# Reading an Antibody Interface with UPF0122 Protein HMPREF9630_02027

The starting design is an antibody Fv that sits against a largely helical, acidic surface of UPF0122 protein HMPREF9630_02027, from Peptostreptococcaceae. All structures and binding changes here are computed predictions, not laboratory observations.

Target: MEIKKILEINELLDIYGDLLTVKQRQVMNLYYEEDLSLGEISEELNVSRQAVYDTAKKSEQLLYSYEKSLGVRNTGLKNKNFKEKLIAYLISFEDKYSNSLTQDELIDIKKITEFCKESLI

Starting design: VH: QVQLVQSGAEVKKPGSSVKVSCKASGYTFTDYSISWVRQAPGQGLEYLGYINPASGTTNYNDKFKGRVTITADKSTSTAYMELSSLRSEDTAVYYCARGRKGNSPSGFHVWGQGTMVTVSS VL: DVVMTQSPLSLPVTLGQPASISCRSSQSLVSSNGIRLLYWFQQRPGQSPRRLIYKASKRFSGVPDRFSGSGSGTDFTLKISRVEAEDVGVYYCMQSLQTPPTFGQGTKLEIK

Structure prediction before any mutation:
Amino acid sequence: MEIKKILEINELLDIYGDLLTVKQRQVMNLYYEEDLSLGEISEELNVSRQAVYDTAKKSEQLLYSYEKSLGVRNTGLKNKNFKEKLIAYLISFEDKYSNSLTQDELIDIKKITEFCKESLI
Amino acid sequence: QVQLVQSGAEVKKPGSSVKVSCKASGYTFTDYSISWVRQAPGQGLEYLGYINPASGTTNYNDKFKGRVTITADKSTSTAYMELSSLRSEDTAVYYCARGRKGNSPSGFHVWGQGTMVTVSS
Amino acid sequence: DVVMTQSPLSLPVTLGQPASISCRSSQSLVSSNGIRLLYWFQQRPGQSPRRLIYKASKRFSGVPDRFSGSGSGTDFTLKISRVEAEDVGVYYCMQSLQTPPTFGQGTKLEIK
Repeated sequence: MEIKKILEINELLDIYGDLLTVKQRQVMNLYYEEDLSLGEISEELNVSRQAVYDTAKKSEQLLYSYEKSLGVRNTGLKNKNFKEKLIAYLISFEDKYSNSLTQDELIDIKKITEFCKESLI
Repeated sequence: QVQLVQSGAEVKKPGSSVKVSCKASGYTFTDYSISWVRQAPGQGLEYLGYINPASGTTNYNDKFKGRVTITADKSTSTAYMELSSLRSEDTAVYYCARGRKGNSPSGFHVWGQGTMVTVSS
Repeated sequence: DVVMTQSPLSLPVTLGQPASISCRSSQSLVSSNGIRLLYWFQQRPGQSPRRLIYKASKRFSGVPDRFSGSGSGTDFTLKISRVEAEDVGVYYCMQSLQTPPTFGQGTKLEIK
């Protein structure tokens, strides 16, 4: 299993995990978050290894379908990147023009920068 | 039952090398990374490096650059850590720990019993 | 490297009373996706460390619910609601956001 897939599923579980059944969430937490093997989960839950595998695979498909339909992970990544760039532009502007700006203008720029840092986007 | 069993305690002279073994059982050895962590007497834990047994990929803490070599033998499900040019400061308990799936140096889900390495003149 | 600082380093506690351990990092442990990459480990006398908490607040399977983790950014806390005799040992926080993973100095919990 590729490390990129493991990281992606962990992100989707944080976003959409509550949309899974209790059993599905339990199996997925043990497999992807606690890193138990299928055999270890089979012993922990007292079910067959095949049942664990089938539950995990179906849960993966559900998480991907939720992201395909809702795009919450993708939108969040884009918003975070936009926010970071905007803050970087504001800091660069302040640095470049600090000697040309009045004290009140500097305060206003710092307020805008702090607002961006605190935004939910 | 998942276990990591390490080789026995060693007493070494400064300037020599030590090689500690870590035998895994109860899971598919190549599915998980093996990390090495040490603990000097009365001190905290310090990461040395990891190996992915499937690919042979390693990562080392730069603090130990050139002195640590981590290997794995798939046929015996055993990982090894070799520390060269030993100093008195290298006196510690050395642990192996099962990491996360893939090439991840963290998680430390299952730990070996530890191997005391004493470096004295 | 990310520096992890624990306080207190020694924590004597009366049996049945709460305990609280602080961990502070030299930089934020929040990933780009908002995940807090902080672990707590327990090391009982003469034993290897064992995992307690991941993602700052999630208990590993088999960990009693008297253990809880909280915090964000650079400041994190492990709480034990009612200390039991089996809780004696050293507690470590660890960050996994940056390579190498780094540990706090440890907090030795003792029954007074």

Binder residues carry H: for the heavy chain or L: for the light chain, and target residues have no prefix. Numbering is sequential along each chain and follows no antibody scheme.

On the heavy side, H:Tyr32 hydrogen-bonds to the backbone of the target loop Asp35, Leu36 and Ser37. H:Arg98 bonds to the Asp35 backbone and forms a salt bridge with Glu40, while H:Arg100 and H:Lys101 pair with the charge of Asp35. The light chain meets Glu11, Asp14, Glu33, Glu34, Glu44 and Lys80.

Each mutant is made from, and compared with, the best design so far, called the template.

## H:Lys101Thr and L:Tyr54Lys

Q: Is H:Lys101Thr with L:Tyr54Lys an upgrade?

A: No, it is predicted to be more of a sidegrade, and the template stays. In CDR-H3, threonine gives up the lysine's contacts with Tyr31, Asp35 and Leu36 and rests against Ile3. In the light framework, the new lysine lies against Glu33 as the tyrosine does, adding salt bridges to Glu33 and Glu34 and a hydrogen bond to Asn29. Gains may offset losses, or neither change may matter much.

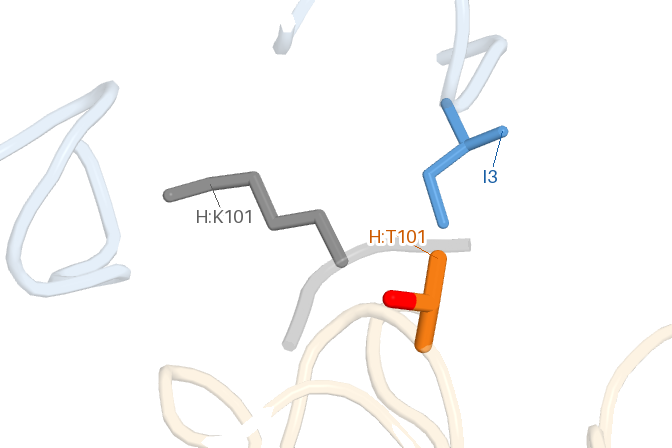
H:Lys101Thr near Ile3, with the old binder laid onto the new pose, the old side chain gray, the new one orange and target residues blue. Throughout, dashed lines are the polar contacts of just the one model drawn; the description keeps to bonds found in a majority of the models.

## L:Ile35Tyr

Q: What's the verdict on L:Ile35Tyr?

A: Favourable: predicted binding improves, and this mutant becomes the template. Isoleucine in CDR-L1 can only lean against Asp14, whereas tyrosine both packs there and donates a hydrogen bond. A ring tipped with a hydroxyl plausibly suits this carboxylate better, even though L:Lys55 loses its salt bridge to it.

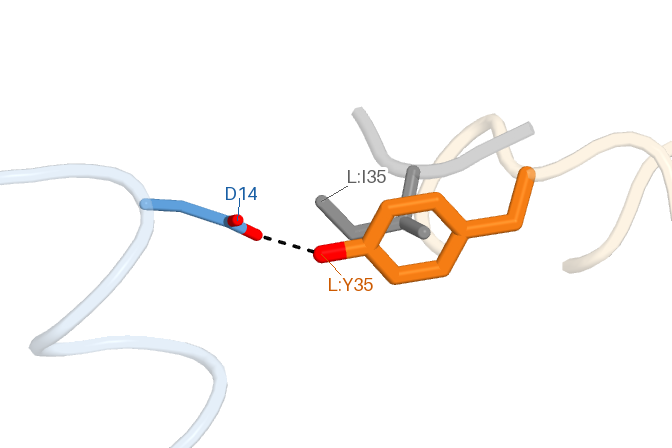
L:Ile35Tyr beside the target's Asp14.

## L:Arg59Pro and L:Ser61Tyr

Q: Do L:Arg59Pro and L:Ser61Tyr bring about stronger binding than the template's?

A: Yes, stronger binding is predicted, and both CDR-L2 changes are carried forward. L:Tyr61 keeps the backbone hydrogen bond to Glu34 and trades serine's bond to Glu44 for packing against Leu30 and Glu44. Position L:59 only grazes Glu34 before and after. The ring may bury more surface and proline may stiffen the loop, but this mutant cannot divide the credit.

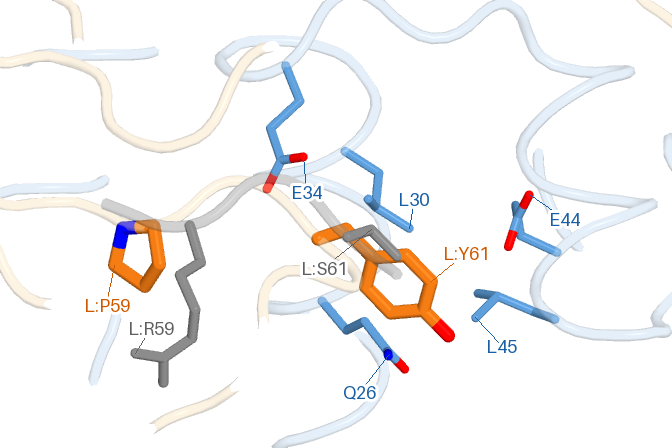
L:Arg59Pro and L:Ser61Tyr with Gln26, Leu30, Glu34, Glu44 and Leu45.

## L:Tyr54Glu and L:Tyr61Ala

Q: Is L:Tyr54Glu with L:Tyr61Ala an upgrade?

A: No, it is a large predicted downgrade, and neither change is kept. In the template, L:Tyr54 hydrogen-bonds to Glu33 and lies against Glu33 and Glu34, while L:Tyr61 covers Leu30 and Glu44. The mutant cannot be placed reliably on the target, so its contacts are unknown. Repulsion between glutamates and the loss of both rings are reasonable suspects.

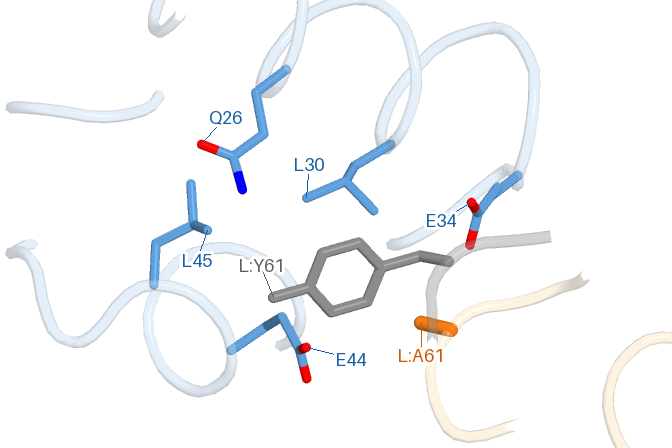
L:Tyr61Ala with Gln26, Leu30, Glu34, Glu44 and Leu45.

## H:Gly102Met and H:Val110Arg

Q: What's the verdict on H:Gly102Met with H:Val110Arg?

A: Neutral. Computed binding is about the same, so the template stands. Where glycine in CDR-H3 only brushes the target's N-terminus, methionine settles against Met1, Glu2, Ile3 and Ile6. Arginine replaces a valine with no lasting contact and pairs with Glu40. Meanwhile, Glu33 loses a hydrogen bond from L:Tyr54 and a salt bridge from L:Lys58, which may cancel the gains.

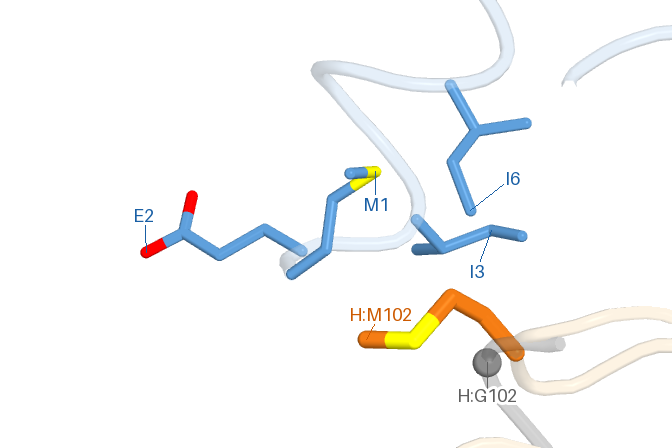
H:Gly102Met with Met1, Glu2, Ile3 and Ile6.

## H:Lys101Ser and L:Lys55Thr

Q: Do H:Lys101Ser and L:Lys55Thr strengthen binding relative to the template?

A: No, modelled binding weakens, and both are set aside. Serine touches Met1 in place of the lysine's partners Tyr31, Asp35 and Leu36. In CDR-L2, threonine loses the salt bridge to Glu33 and finds no stable substitute. Because the earlier mutant lacking H:Lys101 holds level, the lost Glu33 pairing is the likelier cause, though it is not tested alone.

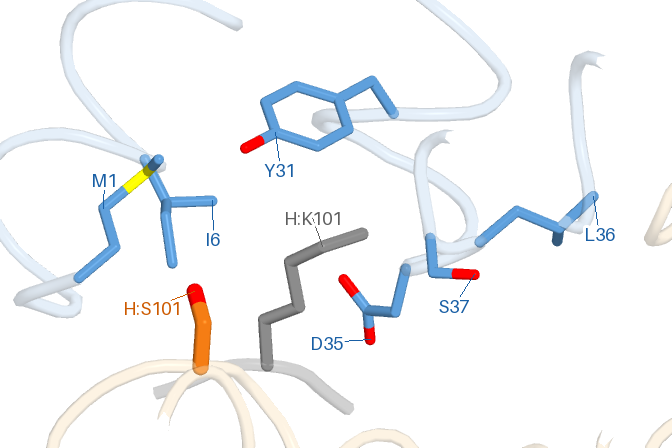
H:Lys101Ser with Met1, Ile6, Tyr31 and the loop from Asp35 to Ser37.

## L:Tyr35Ile and L:Tyr61Ser

Q: Is L:Tyr35Ile with L:Tyr61Ser an upgrade?

A: No, the prediction is a downgrade, so both tyrosines stay. These changes restore the starting residues. Isoleucine cannot hydrogen-bond to Asp14 and scarcely reaches it, while serine regains its bond to Glu44 but gives up the packing against Leu30 and Glu44. The result agrees with the earlier benefit of L:Tyr35 and leaves the share of L:Tyr61 open.

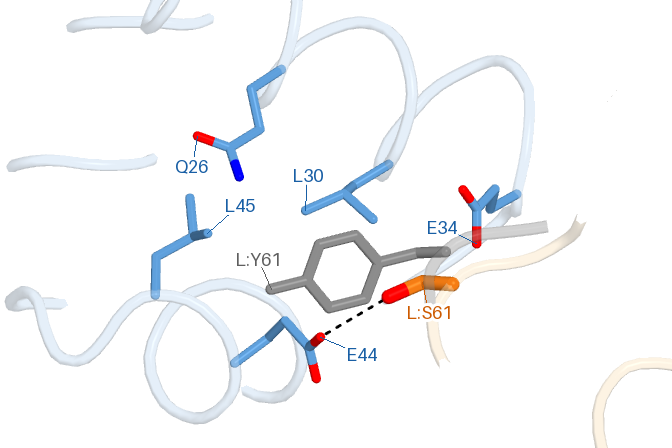
L:Tyr61Ser with Gln26, Leu30, Glu34, Glu44 and Leu45.

## L:Phe60Leu

Q: What's the verdict on L:Phe60Leu?

A: Unfavourable, with weaker binding predicted, and phenylalanine stays. Both side chains rest against Glu34 from CDR-L2, and elsewhere the H:Lys101 backbone loses a hydrogen bond to Asp35. The contacts explain little here. Perhaps the flat ring covers Glu34 or supports its own loop better than a branched chain can.

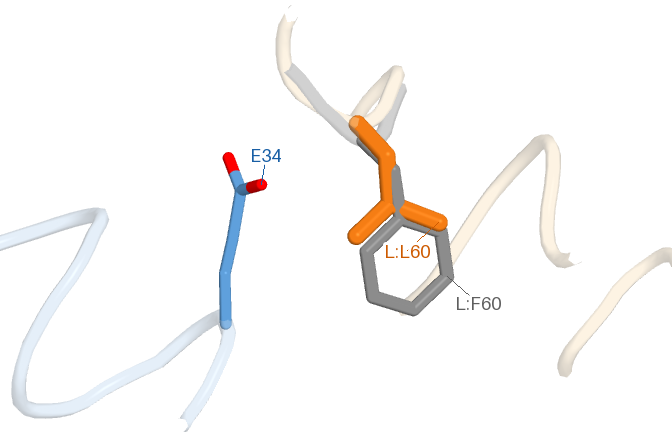
L:Phe60Leu beside Glu34.

## H:Lys101His

Q: Does H:Lys101His bring about stronger binding than the template's?

A: No; predicted binding roughly matches that of the template, which is retained. Histidine drops the hydrogen bonds to Tyr31, Asp35 and Leu36 and nestles against Ile6 and Tyr31, while H:His109 gains a hydrogen bond to Glu40. The lysine's bonds look valuable in the structure, yet they seem to be replaceable.

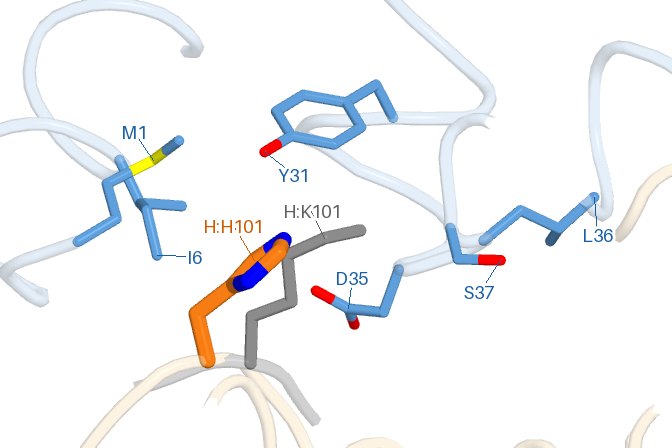
H:Lys101His with Met1, Ile6, Tyr31 and the loop from Asp35 to Ser37.

## H:His109Arg

Q: Is H:His109Arg an upgrade?

A: Yes, it is a predicted upgrade and joins the template. Histidine at this CDR-H3 position sits against Leu36. Arginine keeps that contact and adds salt bridges to Glu40 and Glu44, which lie a helical turn apart. Its greater reach and dependable positive charge probably suit these acids better than the mostly neutral histidine does. The gain comes even as H:Lys101 loses hydrogen bonds to Asp35 and Leu36.

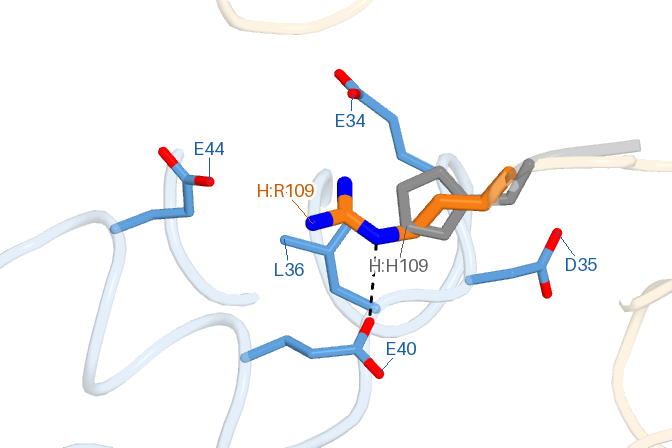
H:His109Arg with Glu34, Asp35, Leu36, Glu40 and Glu44.

## H:Arg98Leu

Q: What's the verdict on H:Arg98Leu?

A: Unfavourable, with far weaker computed binding, so arginine stays. From the base of CDR-H3, it ties the Asp35 backbone to the Glu40 side chain. Leucine has neither a charge nor a side-chain donor and makes no lasting contact. H:Arg109 picks up Asp35 but lets go of Glu44, suggesting that H:Arg98 also helps organize its neighbours.

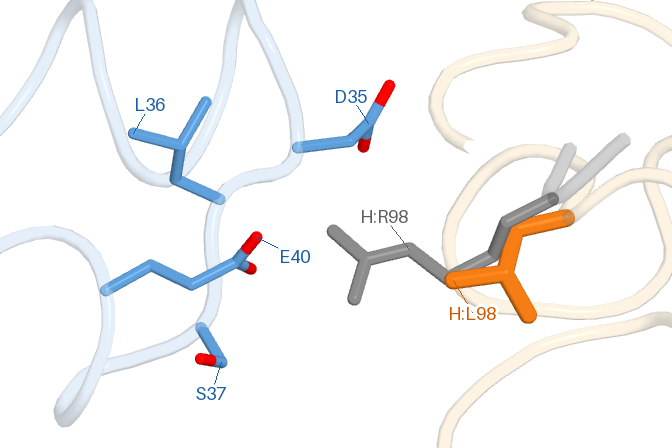
H:Arg98Leu with Asp35, Leu36, Ser37 and Glu40.

## H:Lys101Pro and L:Tyr61Ser

Q: Do H:Lys101Pro and L:Tyr61Ser give stronger binding than the template's?

A: No; binding is expected to stay about level, and neither is adopted. Proline keeps contact with Ile6 but loses Tyr31. Serine retains the backbone bond to Glu34 while giving up the ring's packing against Leu30, Glu44 and Leu45. Unless proline compensates in some way, L:Tyr61 matters less than its contacts suggest.

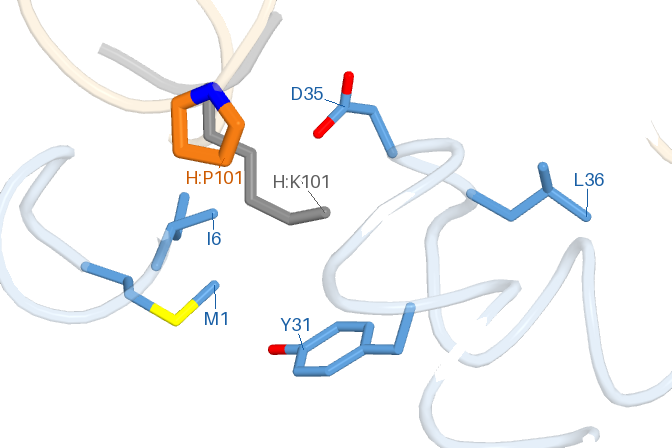
H:Lys101Pro with Met1, Ile6, Tyr31, Asp35 and Leu36.

## H:Lys101Leu

Q: Is H:Lys101Leu an upgrade?

A: No, it is modelled as more of a sidegrade, leaving the template unchanged. Leucine abandons Ile6 and Tyr31 and only skims Met1 and Ile3, while H:Arg100 takes up contact with Ile6. Together with the histidine mutant, this suggests that little depends on the side chain at H:101.

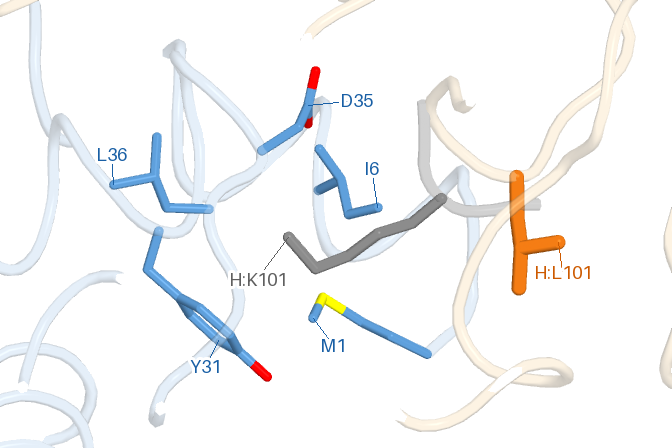
H:Lys101Leu with Met1, Ile6, Tyr31, Asp35 and Leu36.

## L:Ser32Arg

Q: What's the verdict on L:Ser32Arg?

A: Neutral. Predicted binding is essentially unchanged, and serine stays. In CDR-L1, the serine backbone hydrogen-bonds to Lys80. Arginine instead lies along Lys80 and forms a salt bridge with Glu84. That places its positive charge near the lysine's, so repulsion and the lost bond may offset the new attraction.

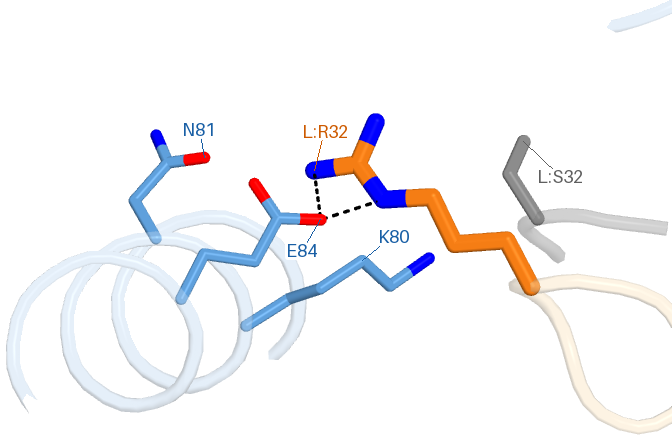
L:Ser32Arg with Lys80, Asn81 and Glu84.

## H:Arg98Lys and L:Tyr35Asn

Q: Do H:Arg98Lys and L:Tyr35Asn bring about stronger binding than the template's?

A: No, predicted binding weakens greatly, and neither is kept. Lysine still reaches the Asp35 backbone and Glu40, and asparagine still hydrogen-bonds to Asp14. However, the ring's packing against Asp14 disappears, H:Tyr32 loses its bond to the Asp35 backbone, and H:Arg109 loses Glu44. Side-chain shape may matter as much as the kind of bond, although neither change can be blamed alone.

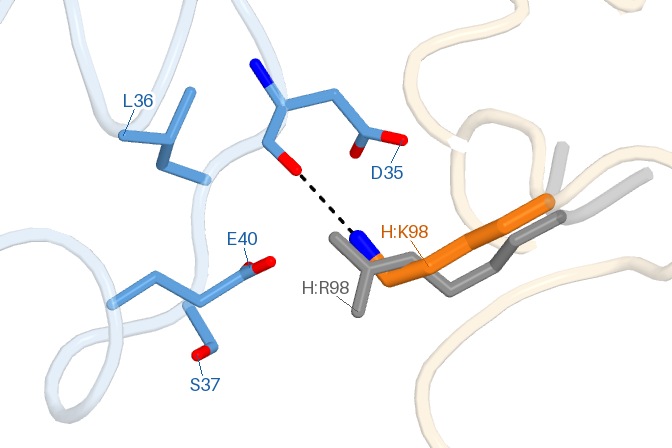
H:Arg98Lys with Asp35, Leu36, Ser37 and Glu40.

## L:Pro59Phe

Q: Is L:Pro59Phe an upgrade?

A: No, it is a computed downgrade, so proline stays. Both residues make only glancing contact with Glu34, so direct contacts do not explain the loss. In the mutant, neighbouring L:Lys58 comes close to the like-charged Arg25. Proline may therefore act indirectly, holding CDR-L2 in a more suitable shape.

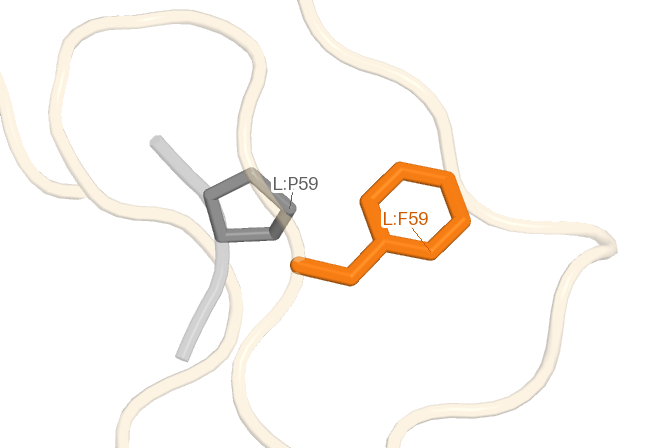
L:Pro59Phe, with no target residue near enough to be drawn.

## The resulting design

The best design carries L:Ile35Tyr, L:Arg59Pro, L:Ser61Tyr and H:His109Arg. It is predicted to bind far better than the start, with moderate confidence in its modelled interface.

Final design: VH: QVQLVQSGAEVKKPGSSVKVSCKASGYTFTDYSISWVRQAPGQGLEYLGYINPASGTTNYNDKFKGRVTITADKSTSTAYMELSSLRSEDTAVYYCARGRKGNSPSGFRVWGQGTMVTVSS VL: DVVMTQSPLSLPVTLGQPASISCRSSQSLVSSNGYRLLYWFQQRPGQSPRRLIYKASKPFYGVPDRFSGSGSGTDFTLKISRVEAEDVGVYYCMQSLQTPPTFGQGTKLEIK

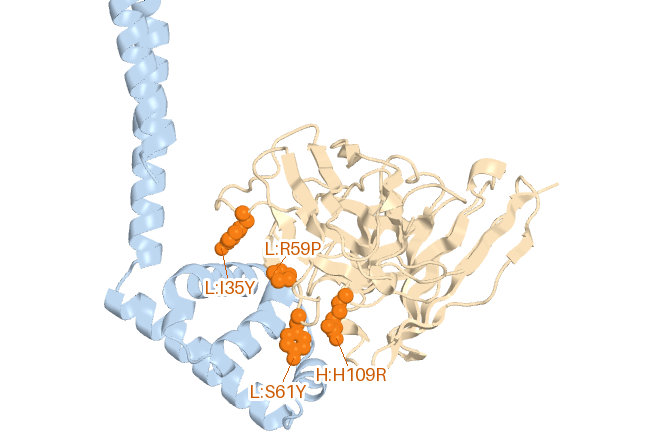
The whole final complex, with the target pale blue, the binder pale orange and side chains that differ from the start as orange spheres.

## What this target wants from a binder

The predictions favour arginines where the Asp35 loop meets the acidic helix after it: H:Arg98 for the Asp35 backbone and Glu40, and H:Arg109 for Glu40 and Glu44. H:Tyr32 and H:Arg100 also hold this loop, but no mutant tests them.

On the light chain, they favour tyrosine at L:35, which both covers and hydrogen-bonds to Asp14, and phenylalanine over leucine at L:60 against Glu34. Proline does better than phenylalanine at L:59, possibly through loop shape. Paired changes lend more tentative support to a positive residue at L:55 facing Glu33. The evidence for tyrosine at L:61 is mixed, and H:101 accepts quite different side chains.

The predictions argue against replacing H:Arg98, shrinking L:Tyr35, or combining an acid at L:54 with the loss of the L:61 ring. Extra positive charge is not enough in itself, since the mutants with arginine at H:110 or L:32 form new salt bridges without a predicted gain. Charge appears to help most where it reaches the target's acids, avoids like charges and leaves the important neighbouring contacts intact.